Q: How can an antibody grip a site that combines greasy strand side chains with a loop full of charges and polar backbone groups? The target is a DUF2158 domain-containing protein from Gammaproteobacteria, possibly just one domain of it.

Target sequence: MILDRKPIYQIGDIVKLNSGGPEMVIFKATSPAKRPFDFTGNYQCQWFAGQKLESAKFAEASLTLISRKID

Starting antibody Fv: VH: QVQLVQSGAEVKKPGSSVKVSCKASGGNVLDYAIHWVRQAPGQGLEWIGRIGPQKLRANYNQKFKGRATITADKSTSTAYMELSSLRSEDTAVYYCARMGYYGGYYLDYWGQGTLVTVSS VL: QIQLTQSPSSLSASVGDRVTITCSASSSFLAIYWYQQKPGKAPKAWIYYNENLVSGVPSRFSGSGSGTDYTLTISSLQPEDFATYYCQQDLFRIGTFGGGTKVEIK

A model of the two together, with the target as the first chain:
């Protein structure tokens, strides 16, 4: 069951895994295929490994905010 | 209605610097991130950099790092872009634009542009 | 730094034509903005995050992205759509514009 929860991060926010690693950008909050407005609690994140842009999905609880996109 | 008002046109010699200002006609320009974009005559848009509203943290196009300085003055609610070591290739219209939020962020209001002409 | 290459650099089309402009990126998974600029005027935001129309943009405009390719489409070109269109991205707060596509009405 997916709870009706709201994402705390937005596209463009910079985050980091609680365990360490590179700064990453929120690309999107993920949703179930059949419920595109629901939030699963996960984000697609992006970061550079050298010059290569990598992407992976991470749980909201595993992330620490570094800075909001606006700031 | 918000309008971003920029300083007037400037004519500069090579090697000098220019500082363009940007201020909101209503509200506070420093409630928003301010981006700077230029356009040389007959050319496309070129992103210079931005400054954020709270910490006044700036980010730059690598091309301009070392020559561009983007700042803001909270007491006058004014954003600035300074470009040093000017060359003829820096002749352009310089725009400021604010990043607003409407379910997503985008540059919602743009200044009128400031023509900077660099000639000997 | 991410590169955006627009194609075509210019095009001419008739009123009512379907027009498609492409923005090719050096990376996938970008949040692409589109801006419209008319001669002598500042740019206007048109599309954000690949597919969302800015308020007031006519519904004949649409945006999409697939892999490294991002498009702006005008389903039925109108005389007021004469302008140059720029794609843009700002990953990690470092902005890049495409070179622009000039749309001319025959």
């Amino acid at each position: 069951m997916i709870l009706d929860r709201k994402p705390i991060y937005q596209i463009g926010d910079i985050v980091k895994l609680n365990s360490g690693g590179p700064e990453m950008v929120i690309f999107k909050a993920t949703s179930p295929a059949k419920r595109p407005f629901d939030f699963t609690g996960n984000y697609q994140c992006q970061w550079f490994a050298g010059q290569k842009l990598e992407s992976a999905k991470f749980a909201e609880a595993s992330l620490t905010l570094i800075s909001r996109k606006i700031d | 209605q918000v309008q971003l008002v920029q300083s007037g046109a400037e004519v500069k010699k090579p090697g000098s610097s220019v500082k363009v200002s940007c201020k909101a006609s209503g509200g506070n320009v420093l409630d928003y991130a301010i981006h700077w974009v230029r356009q040389a005559p007959g050319q496309g848009l070129e992103w210079i950099g931005r400054i954020g509203p709270q910490k006044l943290r700036a980010n730059y196009n690598q091309k301009f790092k070392g020559r561009a300085t983007i700042t803001a003055d909270k007491s006058t609610s004014t954003a600035y872009m300074e470009l040093s070591s000017l060359r003829s290739e820096d002749t352009a219209v310089y725009y400021c634009a604010r990043m607003g939020y409407y379910g997503g962020y985008y540059l919602d209001y743009w200044g009128q542009g400031t023509l900077v002409t660099v000639s000997s | 730094q991410i590169q955006l290459t627009q194609s075509p650099s210019s095009l001419s089309a008739s009123v009512g034509d379907r027009v498609t402009i492409t923005c090719s990126a050096s990376s996938s998974f970008l949040a692409i903005y589109w801006y419209q600029q008319k001669p002598g005027k500042a740019p206007k935001a048109w599309i954000y995050y690949n597919e969302n129309l800015v308020s007031g943009v006519p519904s004949r405009f649409s945006g999409s992205g697939s892999g490294t390719d991002y498009t702006l489409t005008i389903s039925s070109l109108q005389p007021e759509d004469f302008a140059t269109y720029y794609c843009q991205q700002d990953l990690f707060r470092i902005g890049t514009f495409g070179g622009g596509t000039k749309v001319e009405i025959k």

A: It has to cover the nonpolar surface while offering partners to the polar groups it takes away from water. Every structure and outcome here is computed, and none is an experimental measurement. H: and L: mark the antibody's heavy and light chains, and residues without a prefix belong to the target. Numbering is sequential along each chain.

Q: What does L:Arg93→His do to the starting design?

A: Computed binding goes down. In CDR-L3, L:Arg93 rests against Ile14 and Lys69 and hydrogen-bonds to Ser67 and the backbone of Arg68 and Lys69. The histidine design has no reliable pose, so which contacts survive is unknown.

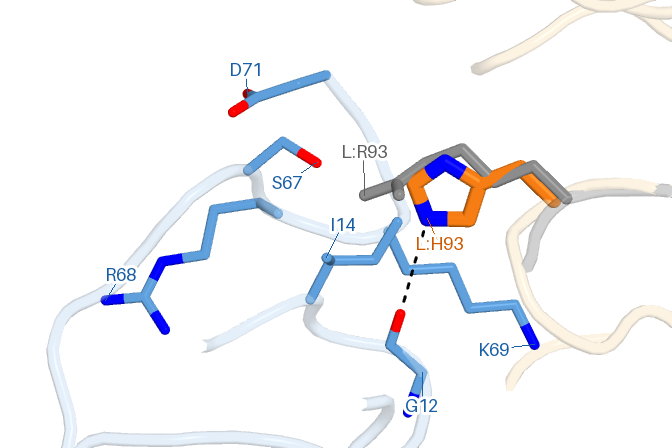
L:Arg93→His near Ile14, Ser67 and Lys69, with the old side chain gray, the new one orange and target residues blue. Here and below, any dashes link polar atoms that lie close in one sampled model; some don't hold up in repeat predictions, and the text doesn't count them.

Q: And L:Arg93→Leu?

A: The modelled interaction gets weaker. Leucine could in principle pack against Ile14, but its side chain cannot make arginine's hydrogen bonds. That may be the cost, although its placement is uncertain.

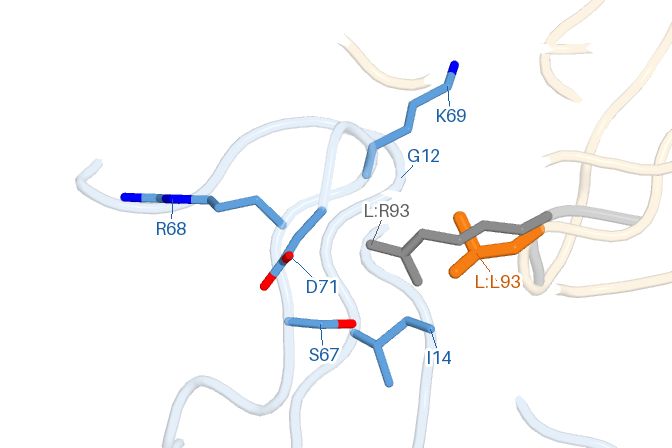
L:Arg93→Leu beside Ile14, Ser67 and Arg68.

Q: What about H:Arg50→Tyr, in CDR-H2?

A: It is predicted to impair binding. H:Arg50 hydrogen-bonds to the backbone of Lys69 and Ile70. No dependable pose emerges with tyrosine, whose rigid ring and single hydroxyl probably suit those backbone oxygens less well.

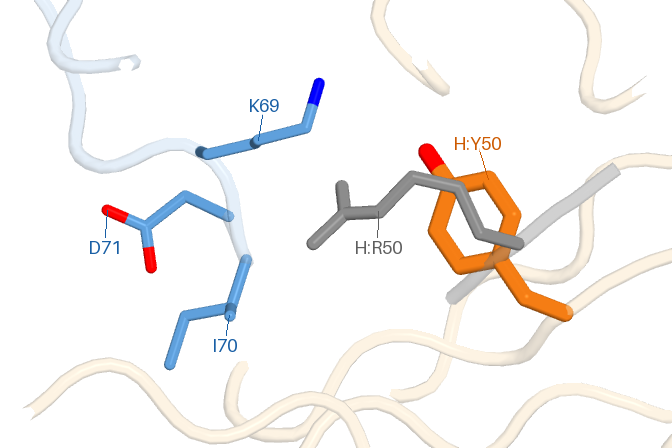
H:Arg50→Tyr with Lys69, Ile70 and Asp71.

Q: How does L:Arg93→Glu fare?

A: The modelled interface deteriorates. The new geometry is unresolved, but a negative carboxylate cannot donate hydrogen bonds to the backbone oxygens that arginine reaches, and it may repel them.

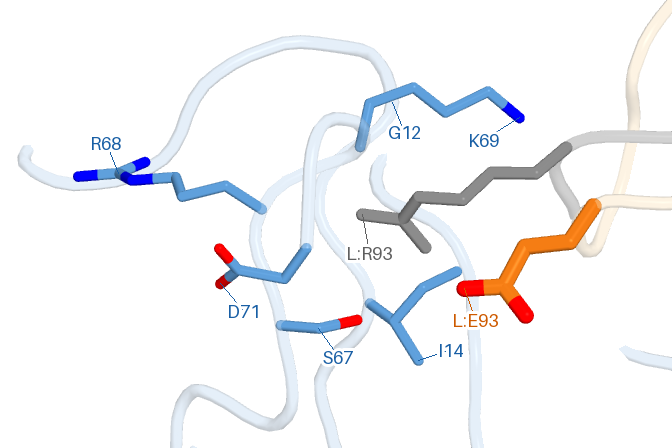
L:Arg93→Glu near Ser67, Arg68 and Lys69.

Q: What happens with H:Gly52→Asp?

A: Computed binding drops. This CDR-H2 glycine only grazes Ile70 and Asp71. Aspartate may crowd the loop or bring like charges together near Asp71, though the structure is too uncertain to tell.

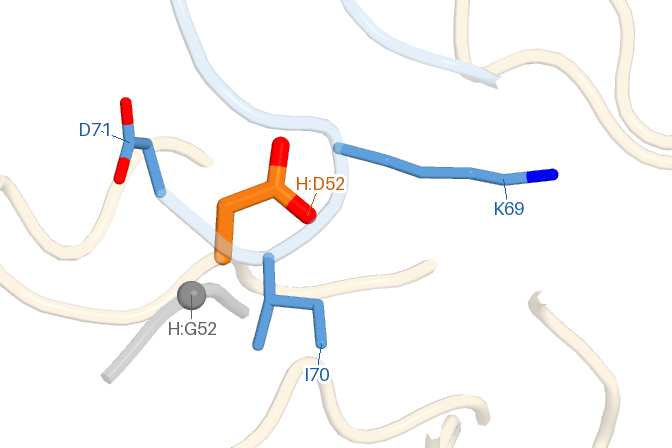
H:Gly52→Asp beside Ile70 and Asp71.

Q: And L:Phe29→Leu, in CDR-L1?

A: Predicted binding stays about the same. Phenylalanine lies against Phe27 and Ser55, and its backbone hydrogen-bonds to Gln46, whereas leucine keeps no consistent contact. L:Ile2, L:Ser27 and L:Tyr33 also lose contacts, but H:Tyr105 gains packing against Gln10, Ile11 and Gly12, which may compensate. The mutation is not kept.

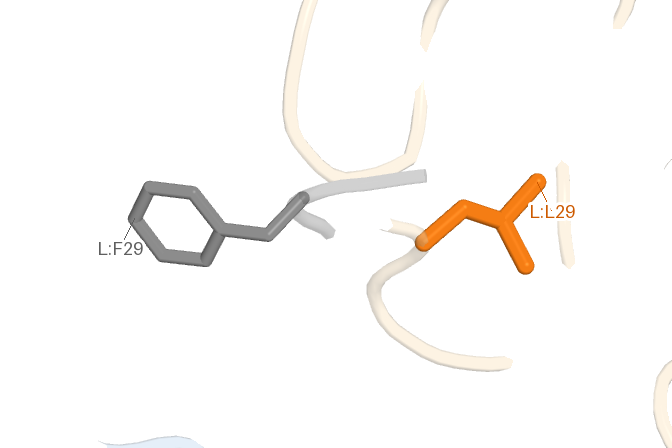
L:Phe29→Leu, with the old binder laid onto the new pose and no target residue close enough to draw.

Q: What comes of H:Arg50→Gln + L:Tyr33→Trp?

A: The pair weakens the modelled interaction. It replaces two partners of one target loop: H:Arg50, bonded to its backbone, and L:Tyr33 of CDR-L1, hydrogen-bonded to Lys69. There is no trustworthy pose, and the effects of the two mutations cannot be separated.

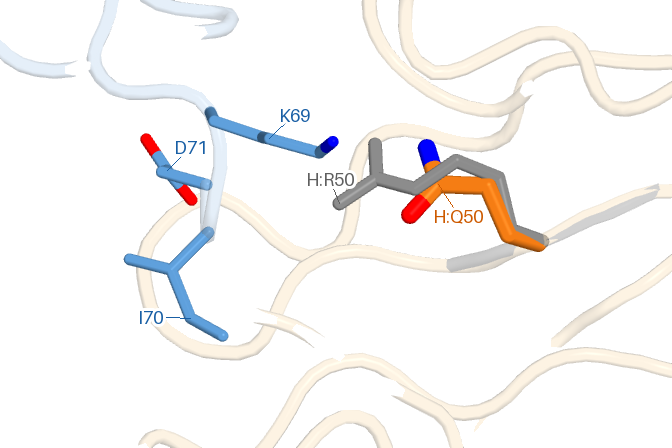
H:Arg50→Gln near Lys69, Ile70 and Asp71, with the variant laid onto the earlier design's pose.

Q: How about L:Asp90→Gln?

A: Computed binding goes down. This CDR-L3 aspartate forms a salt bridge with Lys69. Glutamine cannot be placed with confidence, but it is neutral, so losing the charge pair is a likely cause.

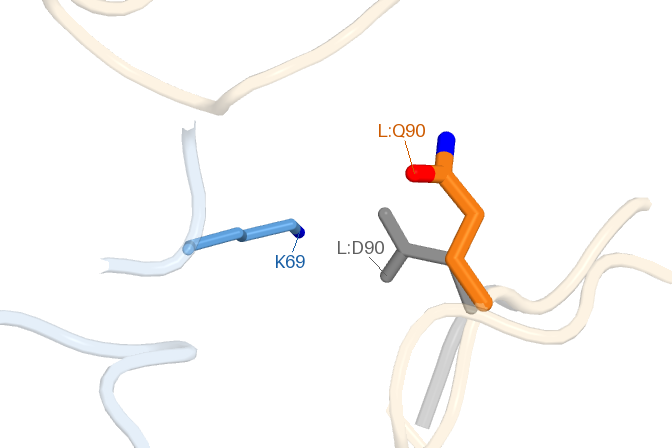
L:Asp90→Gln shown with Lys69.

Q: Still from the starting design, what does L:Ala31→Tyr do?

A: The modelled interaction gets much stronger, and this becomes the working design. Alanine in CDR-L1 scarcely reaches Ile11 and Phe27. Tyrosine packs against both and hydrogen-bonds to the backbone of Phe27, while L:Arg93 gains a bond to the backbone of Gly12. The ring seems to fill unused space over a nonpolar patch while also finding a polar partner.

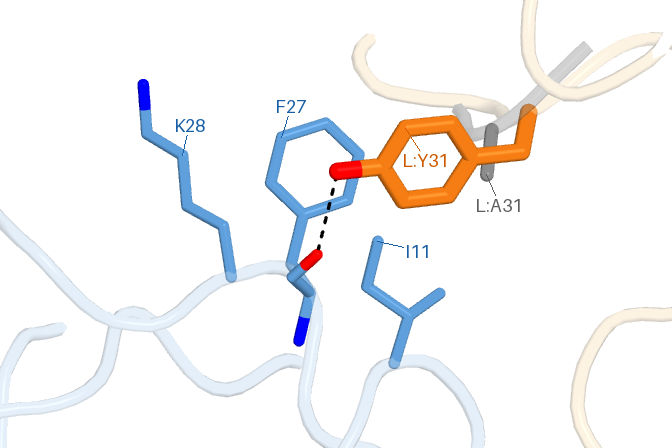
L:Ala31→Tyr among Ile11, Phe27 and Lys28.

Q: With that tyrosine in place, what about H:Gln54→Lys?

A: Computed binding hardly moves, so the working design stands. The CDR-H2 glutamine just brushes Asp71, and lysine makes no lasting contact despite its complementary charge. The bond from L:Arg93 to Gly12 disappears without an evident cost.

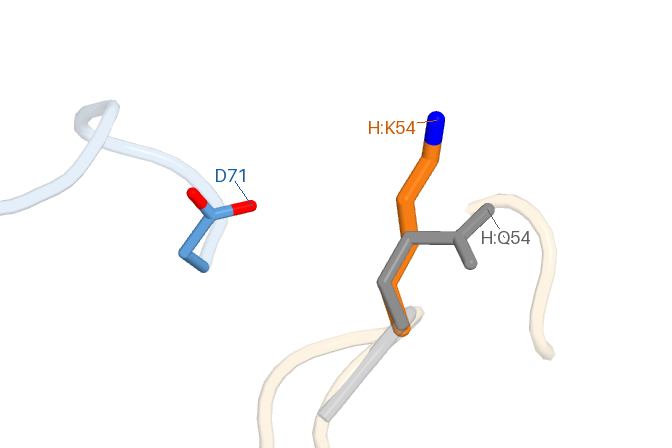
H:Gln54→Lys shown with Asp71.

Q: And L:Ser27→Phe + L:Phe29→Leu?

A: The modelled interface deteriorates sharply. In CDR-L1, L:Ser27 sits against Leu53, while L:Phe29 contacts Phe27 and Gln46. The new arrangement is uncertain. Crowding by the added ring is plausible, since the leucine alone makes little difference, but that comparison comes from a design lacking L:Tyr31.

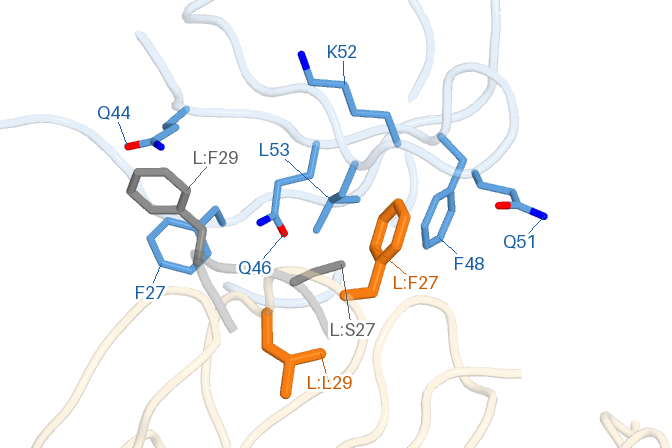
L:Ser27→Phe + L:Phe29→Leu near Phe27, Gln46 and Leu53, with the variant laid onto the earlier design's pose.

Q: What is the effect of L:Asp90→Asn?

A: It is predicted to impair binding. The salt bridge to Lys69 gives way to a glancing contact. In CDR-H3, H:Tyr101 picks up Ile70 and H:Tyr105 bonds to Gln10, without making up the difference. Asparagine nearly matches aspartate in shape, so this result and the glutamine one point to charge as what matters.

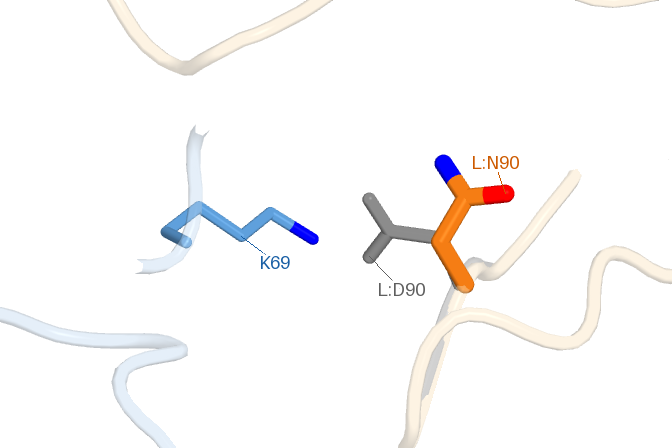
L:Asp90→Asn beside Lys69.

Q: How does H:Leu107→Phe + L:Phe29→Asn compare?

A: The modelled interaction is essentially unchanged, and neither mutation is kept. H:Leu107, in CDR-H3, has no persistent target contact, nor does its replacement. L:Asn29 retains the packing against Phe27 and the backbone bond to Gln46, while H:Pro53 gains contact with Asp71. The ring of L:Phe29 appears dispensable.

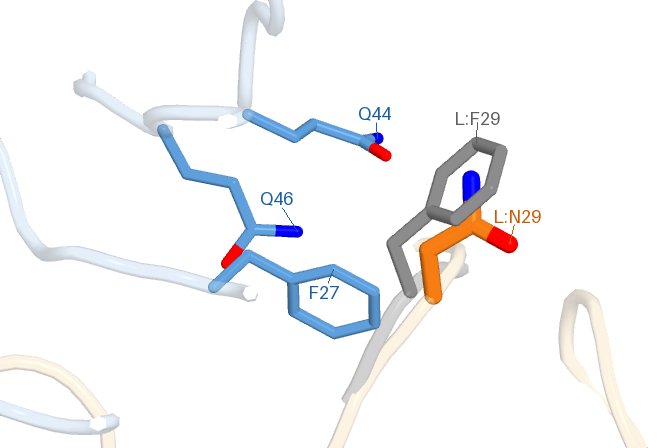
L:Phe29→Asn with Phe27, Gln44 and Gln46.

Q: What about L:Asp90→Glu + L:Arg93→Glu?

A: Computed binding falls steeply. The original pair supplies the Lys69 salt bridge and hydrogen bonds to the backbone of Gly12, Ser67, Arg68 and Lys69. No reliable pose remains. A longer acid may misplace the bridge, and the charge reversal is already unfavorable alone in the starting design, but their shares here are unknown.

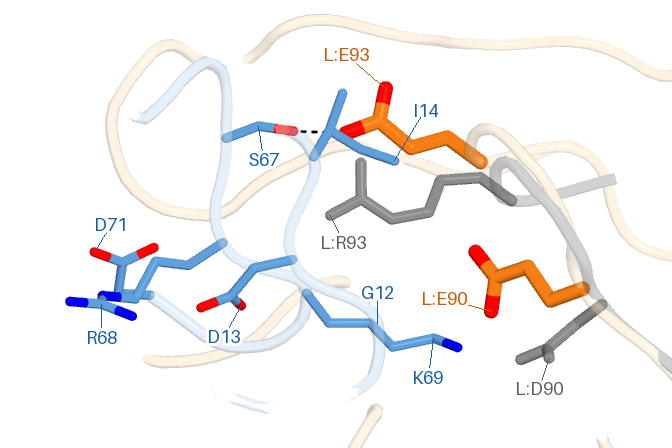
L:Asp90→Glu + L:Arg93→Glu near Gly12, Ser67, Arg68 and Lys69.

Q: What does L:Arg93→His do now that L:Tyr31 is present?

A: The modelled interaction gets much weaker. Histidine keeps the Gly12 backbone bond and the packing against Ile14 and Lys69, but loses the hydrogen bonds to Ser67, Arg68 and Lys69. H:Arg50 also lets go of the Ile70 backbone. In this setting, the shorter side chain seems to leave the loop poorly held.

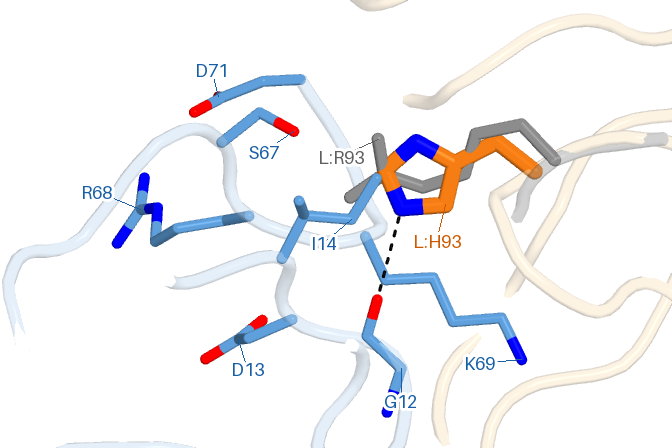
L:Arg93→His among Gly12, Ile14, Ser67 and Lys69.

Q: And L:Phe29→Asp?

A: Computed binding goes up, and the mutation joins L:Tyr31 in the working design. Aspartate touches Phe27 and bonds through its backbone to Gln46, just as phenylalanine does, so the contacts do not explain the gain. An electrostatic effect is possible, since the design with neutral asparagine shows no such rise.

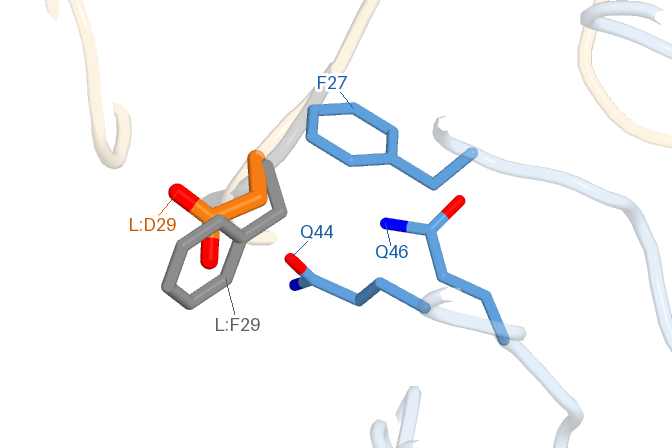
L:Phe29→Asp beside Phe27, Gln44 and Gln46.

Q: How does H:Arg50→Leu fare?

A: It is predicted to impair binding severely. In the working design, arginine hydrogen-bonds to the backbone of Ile70 and Asp71. Leucine makes no stable contact, and L:Asp29 loses its packing against Phe27 too. Together with the tyrosine and glutamine designs, this suggests a need for a long, positive hydrogen-bond donor.

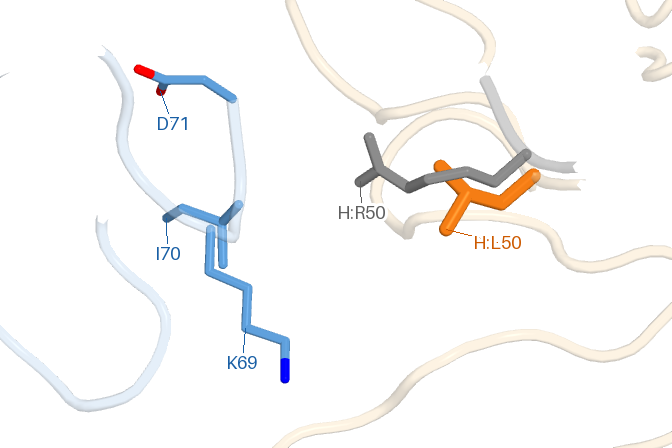
H:Arg50→Leu near Lys69, Ile70 and Asp71.

Q: What happens with H:Pro53→Phe + L:Arg93→His?

A: The modelled interface improves, and both mutations are kept. In CDR-H2, proline packs against Ile70, whereas phenylalanine only skims it. Histidine retains the contacts with Gly12, Ile14 and Lys69, and packs against Ser67 and Arg68 in place of arginine's hydrogen bonds. H:Ala33 now meets Ile70, H:Gly52 forms a backbone-to-backbone bond with Asp71, and H:Arg50 trades the backbone of Ile70 for that of Lys69.

The target loop may be settling differently against the antibody. Histidine alone lowers computed binding in earlier designs, which lack L:Asp29, and the phenylalanine never appears alone, so neither can take the credit.

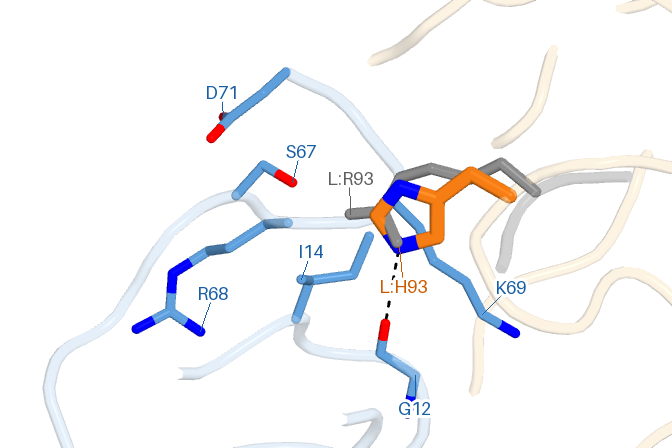
L:Arg93→His with Gly12, Ile14, Ser67, Arg68 and Lys69.

Q: Which design comes out best overall?

A: The one carrying L:Ala31→Tyr + L:Phe29→Asp + H:Pro53→Phe + L:Arg93→His. Its computed binding is far stronger than the starting design's, and its interface is predicted with confidence.

Final sequence: VH: QVQLVQSGAEVKKPGSSVKVSCKASGGNVLDYAIHWVRQAPGQGLEWIGRIGFQKLRANYNQKFKGRATITADKSTSTAYMELSSLRSEDTAVYYCARMGYYGGYYLDYWGQGTLVTVSS VL: QIQLTQSPSSLSASVGDRVTITCSASSSDLYIYWYQQKPGKAPKAWIYYNENLVSGVPSRFSGSGSGTDYTLTISSLQPEDFATYYCQQDLFHIGTFGGGTKVEIK

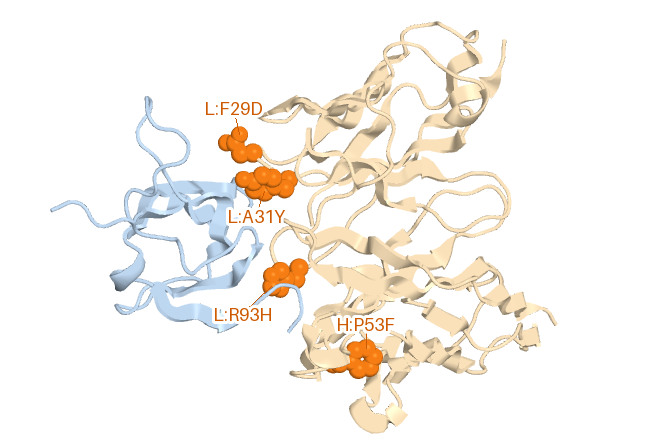
The whole final complex, with the target pale blue, the binder pale orange and side chains that differ from the start as orange spheres.

Q: So what does this target want from a binder?

A: Along the loop from Ser67 to Asp71, the predictions favor polar partners: H:Arg50 for the backbone and negatively charged L:Asp90 for Lys69. Over Ile11 and Phe27 they favor an aromatic side chain that can also hydrogen-bond, as L:Tyr31 does. L:Leu91 and L:Phe92 cover the hydrophobic strand surface around Val25 and Phe48, although no mutation tests them.

At L:29, aspartate does best of the residues tried, and a ring is unnecessary. At L:93, arginine beats every single substitution, and histidine comes out ahead only alongside H:Phe53 and L:Asp29, so that position should be judged in context.

The predictions argue against neutralizing L:Asp90, replacing H:Arg50, or putting an acid at H:52 or L:93. More tentatively, they discourage bulk at L:27.